Researcher: The target is a STAS/SEC14 domain-containing protein from Catalimonadaceae: MYRIINSLASAEFNRKLRAVEVNFNGYGESFLYHETMDIAMNIAVIHDSNKWLFIKDSFRDIDSYEFLYFVRKWSKTCSELFDPLSPNSVCQVALLTSPDSHHKLLNEQEWIRRPTSKFSNLNLKVFCDQEEAHAFLGKKIHRELANF

The starting design is a 93-residue minibinder: SSFSFLNERPLLSGLIKMLEKYRERVKKGKIKSIKSVKRFVRLTLKLLRDSPSYKEIKKEVEKVLKGSNEGSDLEKVLDRVISIYRKGKRKAQ

A model of the two together, with the target as the first chain:
């Protein structure tokens, strides 16, 4: 059950996916995004999960630079907070959006997925199909490569 | 604020577990600097900032951090911080 955070967003812990689910179904300025993600991080801490489902139908209100800066700040917090030796060390993110926004975000997805130190602990993929987003979050992390 | 619908006891429990895992990294020699310890501890305080217990916990934790320097025993600093969080959790009924 979603809990309203503010005019921009609602969030819950999705127990089937073991993921923090954040729905950006409202409107608001950048400070509401920060407030939303602070509460979502609290949900992640409570449930000891570094899996995320972000649902946002349109990205017309956020340009590429704002999106990448937001993702970088938030992913850095995740990487500092979760133990690098645990399966929670990689931040698994499904971004579920409209087909038009999916197409728009392909360059940002490619940028984020490149091997760089900025996003090394982030596995983000954009979807326009809910079943594919859920399947992506249901996959096991390759933790045997990190530590046995 | 929307945080009022989240019970702070589960959040405090989660933060204590994260501090305990971080302490193990210190014990194993993976974390060697008081600056890194202070940074991590202050991150846990930031996550707590909208909780009713925040002001009291921050006050006590900052006393520990301000009294800590390069010569400090990092495990003991973290034990004191964890003790403060545990006390705050017991009061958070």
């Amino acid at each position: 059950m979603y809990r309203i955070i503010n005019s921009l967003a609602s969030a819950e812990f999705n127990r089937k996916l073991r993921a923090v689910e954040v729905n950006f179904n409202g409107y608001g300025e950048s400070f509401l995004y920060h407030e939303t993600m602070d509460i979502a991080m609290n949900i992640a801490v409570i449930h000891d999960s570094n899996k995320w489902l972000f649902i946002k139908d349109s990205f017309r209100d956020i340009d590429s630079y704002e999106f990448l800066y937001f993702v970088r700040k938030w992913s850095k917090t995740c990487s500092e907070l979760f133990d690098p030796l645990s399966p929670n060390s990689v931040c698994q993110v499904a971004l579920l959006t409209s087909p038009d926004s999916h197409h728009k975000l392909l360059n940002e997805q490619e940028w984020i997925r490149r091997p760089t130190s900025k996003f090394s602990n982030l596995n983000l993929k954009v979807f326009c199909d809910q079943e594919e987003a859920h399947a992506f979050l249901g996959k096991k992390i390759h933790r045997e490569l990190a530590n046995f | 604020s929307s945080f009022s619908f989240l019970n702070e006891r589960p959040l405090l429990s989660g933060l204590i577990k994260m501090l305990e895992k971080y302490r193990e990294r210190v014990k194993k020699g993976k974390i060697k600097s008081i600056k890194s310890v202070k940074r991590f501890v202050r991150l846990t305080l930031k996550l707590l900032r909208d909780s009713p217990s925040y002001k009291e916990i921050k006050k006590e934790v900052e006393k520990v951090l301000k009294g800590s320097n390069e010569g400090s025993d990092l495990e003991k600093v973290l034990d004191r911080v964890i003790s403060i969080y545990r006390k705050g959790k017991r009061k958070a009924q």

How does it sit?

Modeller: Every structure and outcome here is a computed prediction, plausible but not verified by measurement. The binder's first helix lays P10, L11, L15 and M18 across a largely hydrophobic patch of target N42, V45, I46, L81 and F82. Its second helix brings F40, L43 and L47 around target L81. Binder K21, R39 and R49 form salt bridges with target D48, E80 and D38 respectively, while the binder's opening loop reaches target R3, I39 and N42.

Researcher: How would you categorise F3Y+L15R?

Modeller: Strongly affinity-reducing, by prediction. Binder F3 originally rests on target I39 and N42, and L15 on target V45, but the mutant has no reliable placement. Burying arginine's charge against valine could be costly, though the tyrosine may contribute too.

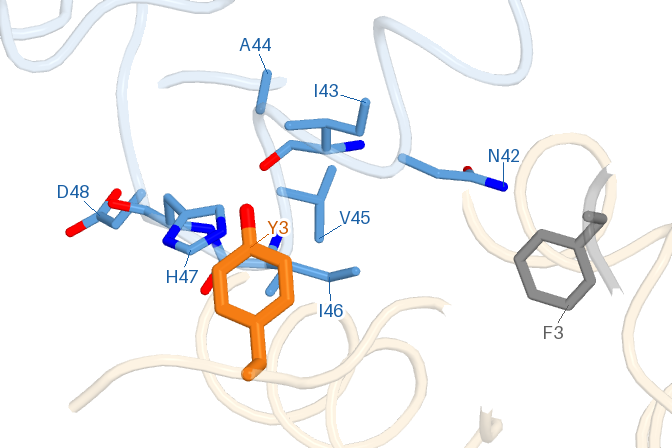
F3Y, overlaid on the earlier pose, with the old side chain gray, the new one orange and target N42 through D48 blue. Throughout, dashed lines are the polar contacts of just the one model drawn; the discussion ignores those that don't recur across predictions.

Researcher: Is F5H+F40L likely to strengthen binding?

Modeller: No, probably neutral. Binder loop residue F5 touches target R3 and makes a backbone hydrogen bond to it; histidine keeps neither. The pose shifts, and binder position 40 moves from target L81 to P84. New contacts with target I43, I46 and L85 may offset the losses.

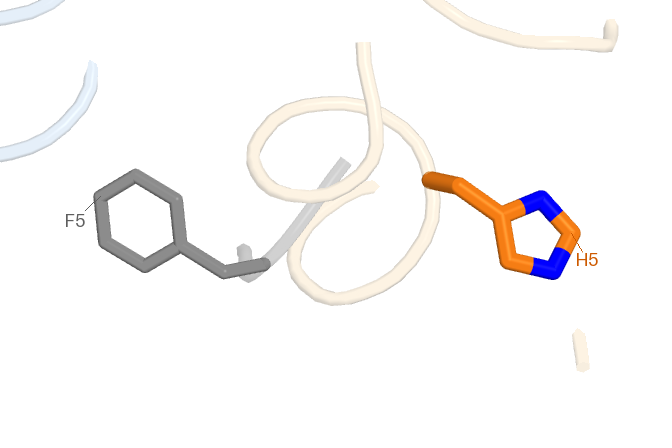
F5H, with the old binder overlaid on the new pose.

Researcher: Is F5Q+P10W bad news for binding?

Modeller: Yes, it is predicted to be. Glutamine loses the hold on target R3, while tryptophan touches target I46 as proline does. The binder shifts and its K46 pairs with target D38, apparently without making up the difference. Neither replacement can be blamed alone.

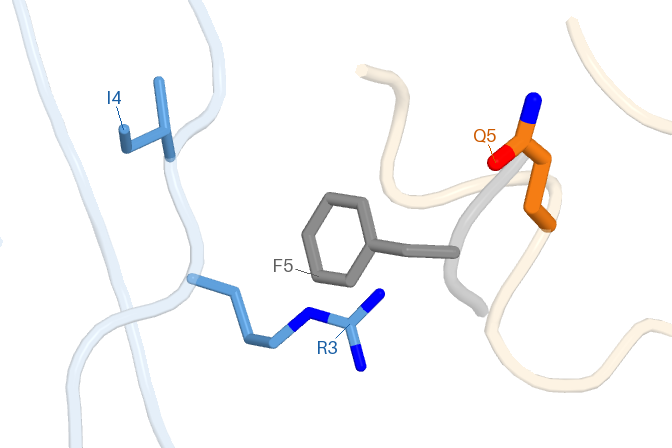
F5Q beside target R3 and I4.

Researcher: Which category fits L11M+L43Y?

Modeller: Sharply affinity-reducing in the model. Methionine keeps binder L11's contacts with target N42, V45 and I46. Tyrosine at 43 leaves target E80 and L81 for T77, and binder L47 also loses target L81. Despite gains elsewhere, I suspect the larger ring disrupts packing around that leucine.

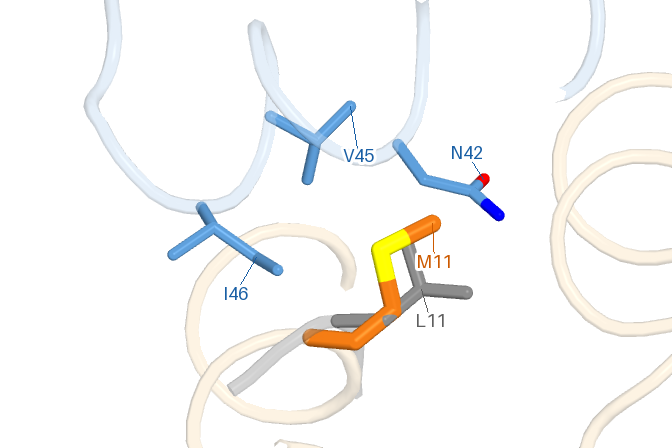
L11M beside target N42, V45 and I46.

Researcher: Is L47M+D50N likely to tighten binding?

Modeller: Yes, likely, and this mutant replaces the starting design as the incumbent. Methionine retains leucine's contacts with target M41 and L81. In the adjoining loop, binder D50 has no stable partner, whereas asparagine grazes target D38. Binder L6 also gains target I39. Removing a negative charge near an aspartate may help, as may methionine's flexibility, but their effects are not separated.

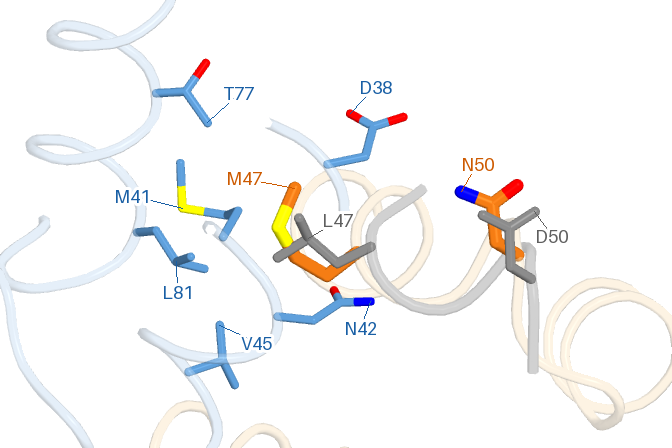
L47M+D50N among target D38, M41, N42, V45, T77 and L81.

Researcher: On that incumbent, is F3S+F5G bad news?

Modeller: No, neither good nor bad, as modelled. In the incumbent, F3 touches target I39, and F5 touches target R3, I5 and I39. Serine makes no lasting contact and glycine only brushes target R3, which binder L6 now reaches. Both rings therefore look dispensable.

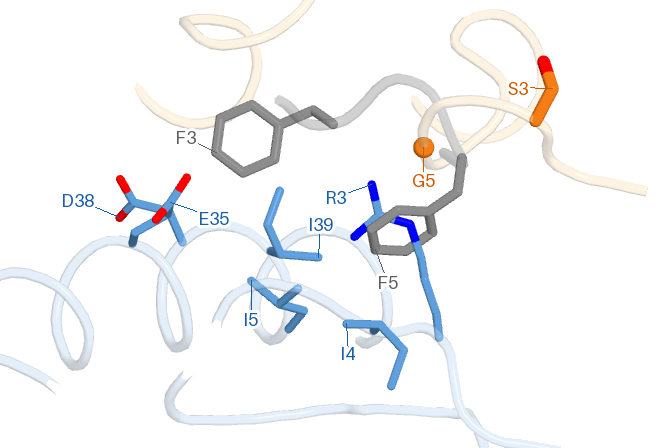
F3S+F5G near target R3, I4, I5, E35, D38 and I39.

Researcher: How would you classify F40V+R49Y?

Modeller: As affinity-reducing, by prediction. Both second-helix positions disengage: the shorter valine loses target L81, and uncharged tyrosine loses the salt bridge to target D38. Binder L43 comes off target L81 too. Either the packing or the charge pair could account for the decline.

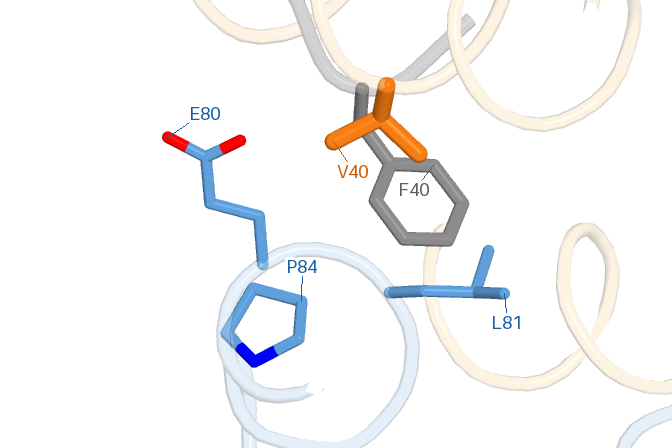
F40V near target E80, L81 and P84.

Researcher: Is F5Y+L11F likely to strengthen binding?

Modeller: No, it probably weakens it. Tyrosine gives up binder F5's contacts, and binder L6 loses target I39. Phenylalanine at 11 still meets target N42, V45 and I46. Since removing F5's ring can be tolerated, a poorer fit at 11 is plausible, though the contacts do not show one.

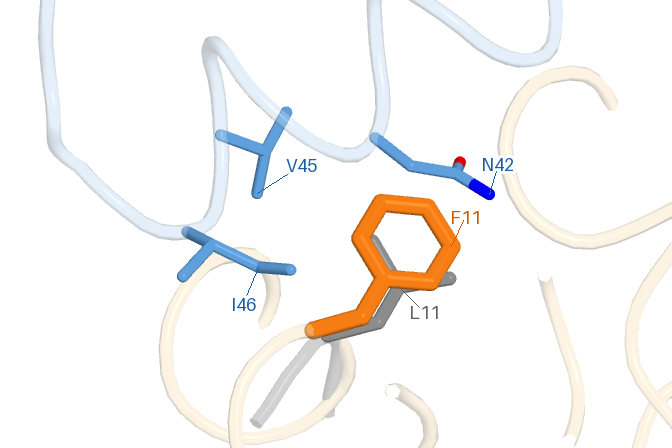
L11F beside target N42, V45 and I46.

Researcher: Would F3V+P10M be bad news?

Modeller: No, it is expected to be neither good nor bad. Valine drops the contact with target I39, methionine takes proline's place against target I46, and binder M47 adds target V45. Again, the ring at 3 seems optional.

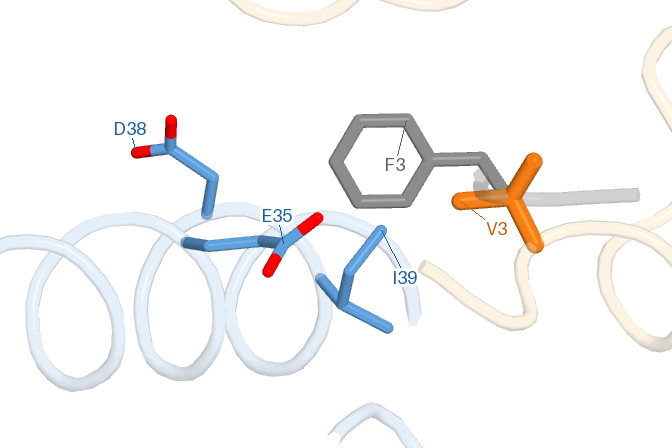
F3V near target E35, D38 and I39.

Researcher: Where does L6F+R39L fall?

Modeller: It is computed to be heavily affinity-reducing. The pose moves, and phenylalanine loses binder L6's contacts with target I39 and N42. Leucine at 39 merely skims target L81. It removes arginine's possible repulsion with target K76, but also the salt bridge to target E80. The losses at either position could matter.

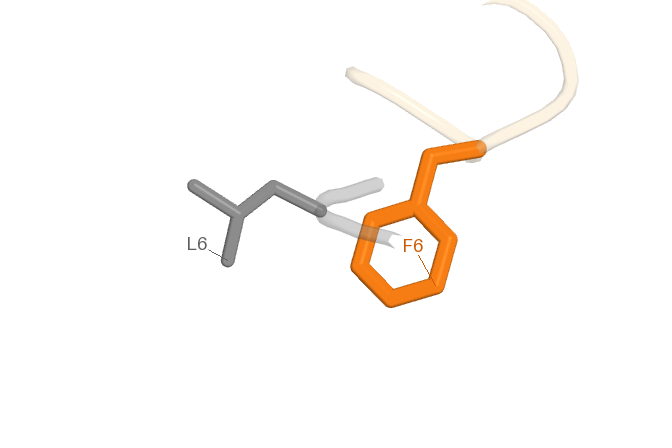
L6F, with the old binder overlaid on the new pose.

Researcher: Should P10M+R25K strengthen binding?

Modeller: No, probably neutral. Methionine again stays against target I46. Further along the first helix, arginine's packing against target P84 gives way to a lysine salt bridge with target D83. Such pairs often gain little when water competes for the charges, which may apply here.

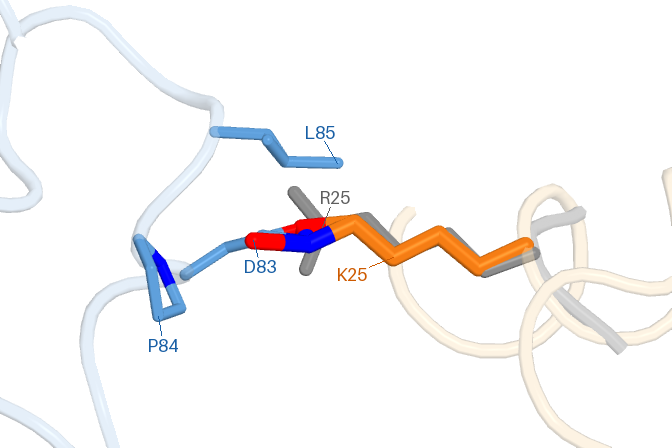
R25K beside target D83, P84 and L85.

Researcher: Is F3S+N50D bad news for binding?

Modeller: Yes, according to the prediction. Binder positions 3 and 6 both lose target I39, and restoring aspartate at 50 ends the light contact with target D38. Because F3S is tolerated alongside F5G, suspicion falls on N50D, perhaps through repulsion between the two aspartates.

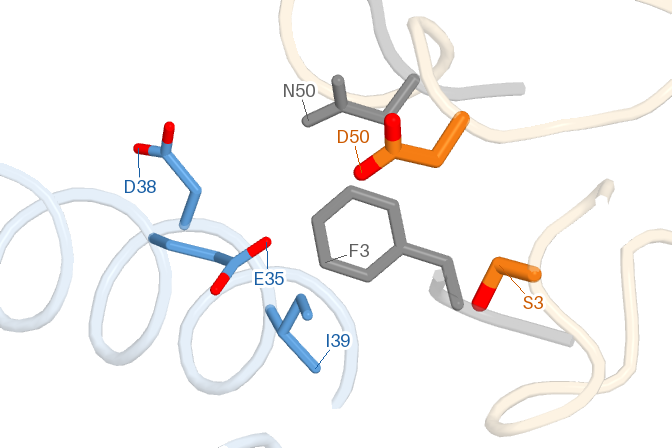
F3S+N50D near target E35, D38 and I39.

Researcher: How would you categorise L11R+M47K?

Modeller: Severely affinity-reducing in the model. Binder L11 normally lies against target N42, V45 and I46, and M47 against target M41 and L81. With both positions charged, no dependable pose emerges. These mostly nonpolar surfaces presumably cannot repay the cost of stripping water from a charge.

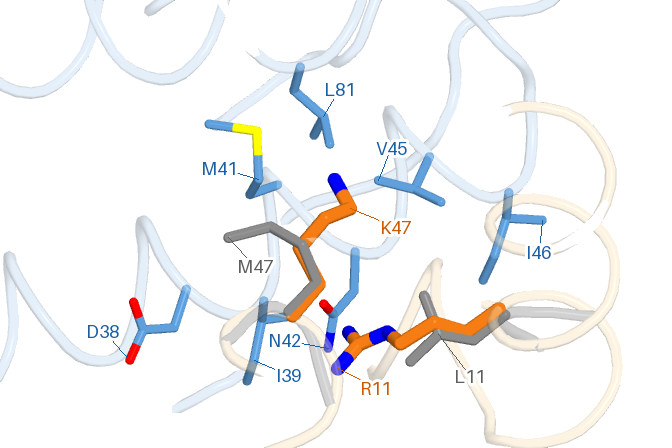
L11R+M47K, overlaid on the earlier pose, with target D38, I39, M41, N42, V45, I46 and L81.

Researcher: Is R25Q+K30D likely to improve binding?

Modeller: No, it probably weakens it greatly. In the incumbent, R25 touches target P84 and loop residue K30 has no consistent partner, yet the mutant cannot be placed with confidence. Those contacts do not explain so large a drop. Making the binder more negative near an acidic surface is one possibility.

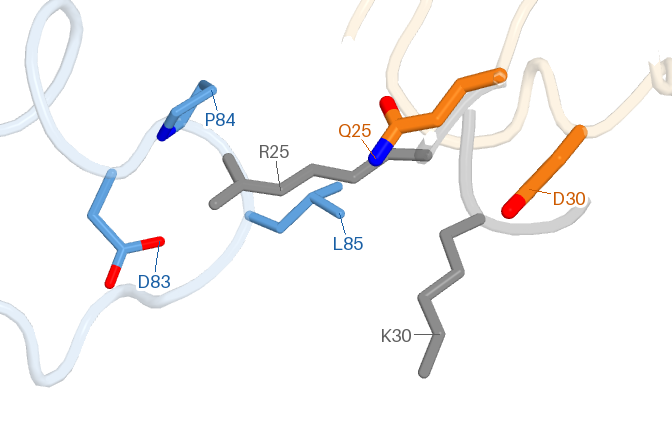
R25Q+K30D, overlaid on the earlier pose, with target D83, P84 and L85.

Researcher: Is M18F+R25S bad news?

Modeller: No, it is predicted to be good news, and this mutant becomes the incumbent. Phenylalanine meets the same target residues as methionine: V45, L81 and F82. Serine trades arginine's contact with target P84 for a faint one with target L85. A rigid aromatic ring may fill that hydrophobic site better, though the smaller residue at 25 could share the credit.

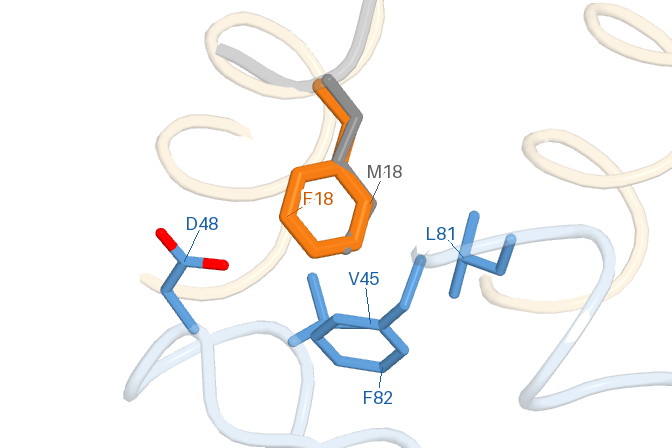
M18F among target V45, D48, L81 and F82.

Researcher: Which category fits N7E+K17R?

Modeller: Affinity-neutral, by prediction, so the incumbent stays. Neither original residue holds the target steadily. Glutamate in the opening loop grazes target I46, and arginine in the first helix hydrogen-bonds to the backbone of target V45 and I46. The cost of immobilising a long side chain may cancel that gain.

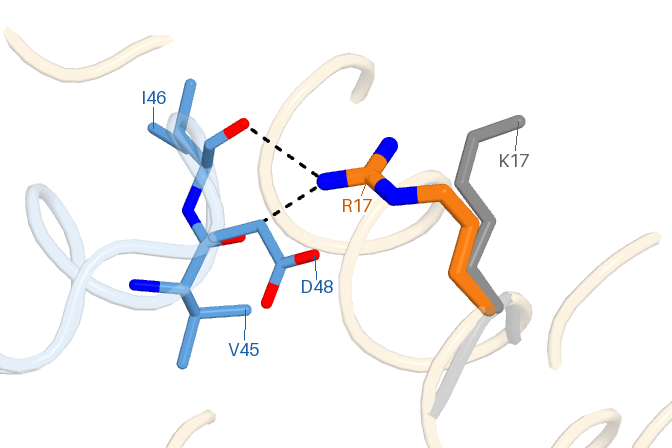
K17R beside target V45, I46 and D48.

Researcher: Which design comes out best overall?

Modeller: The one carrying M18F+R25S+L47M+D50N: SSFSFLNERPLLSGLIKFLEKYRESVKKGKIKSIKSVKRFVRLTLKMLRNSPSYKEIKKEVEKVLKGSNEGSDLEKVLDRVISIYRKGKRKAQ

It is predicted to bind far better than the start, with a confidently modelled interface. In this complex, binder N50 hydrogen-bonds to target D38, and M47 makes a backbone hydrogen bond with target N42.

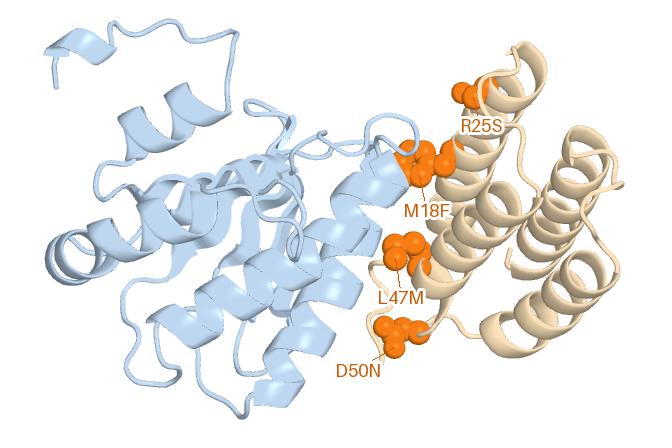
The whole final complex, with the target pale blue, the binder pale orange and the side chains that differ from the start as orange spheres.

Researcher: What does this target want from a binder?

Modeller: The predictions favor a hydrophobic core over target M41, V45, I46, L81 and F82. On the binder, that means leucines at 11, 15 and 43, phenylalanines at 18 and 40, and methionine at 47, with L6 covering target I39 and N42. Around it, they favor partners for the target's acids: binder K21 for target D48, R39 for target E80, and R49 with a neutral N50 for target D38. Binder positions 3, 5, 10 and 25 look more adaptable.

Because the replacements come in pairs, lessons about single positions remain inferences. Still, the predictions argue against putting charges in the core, disturbing the packing around target L81, giving up the salt bridges at binder 39 and 49, or placing aspartate at binder 30 or 50.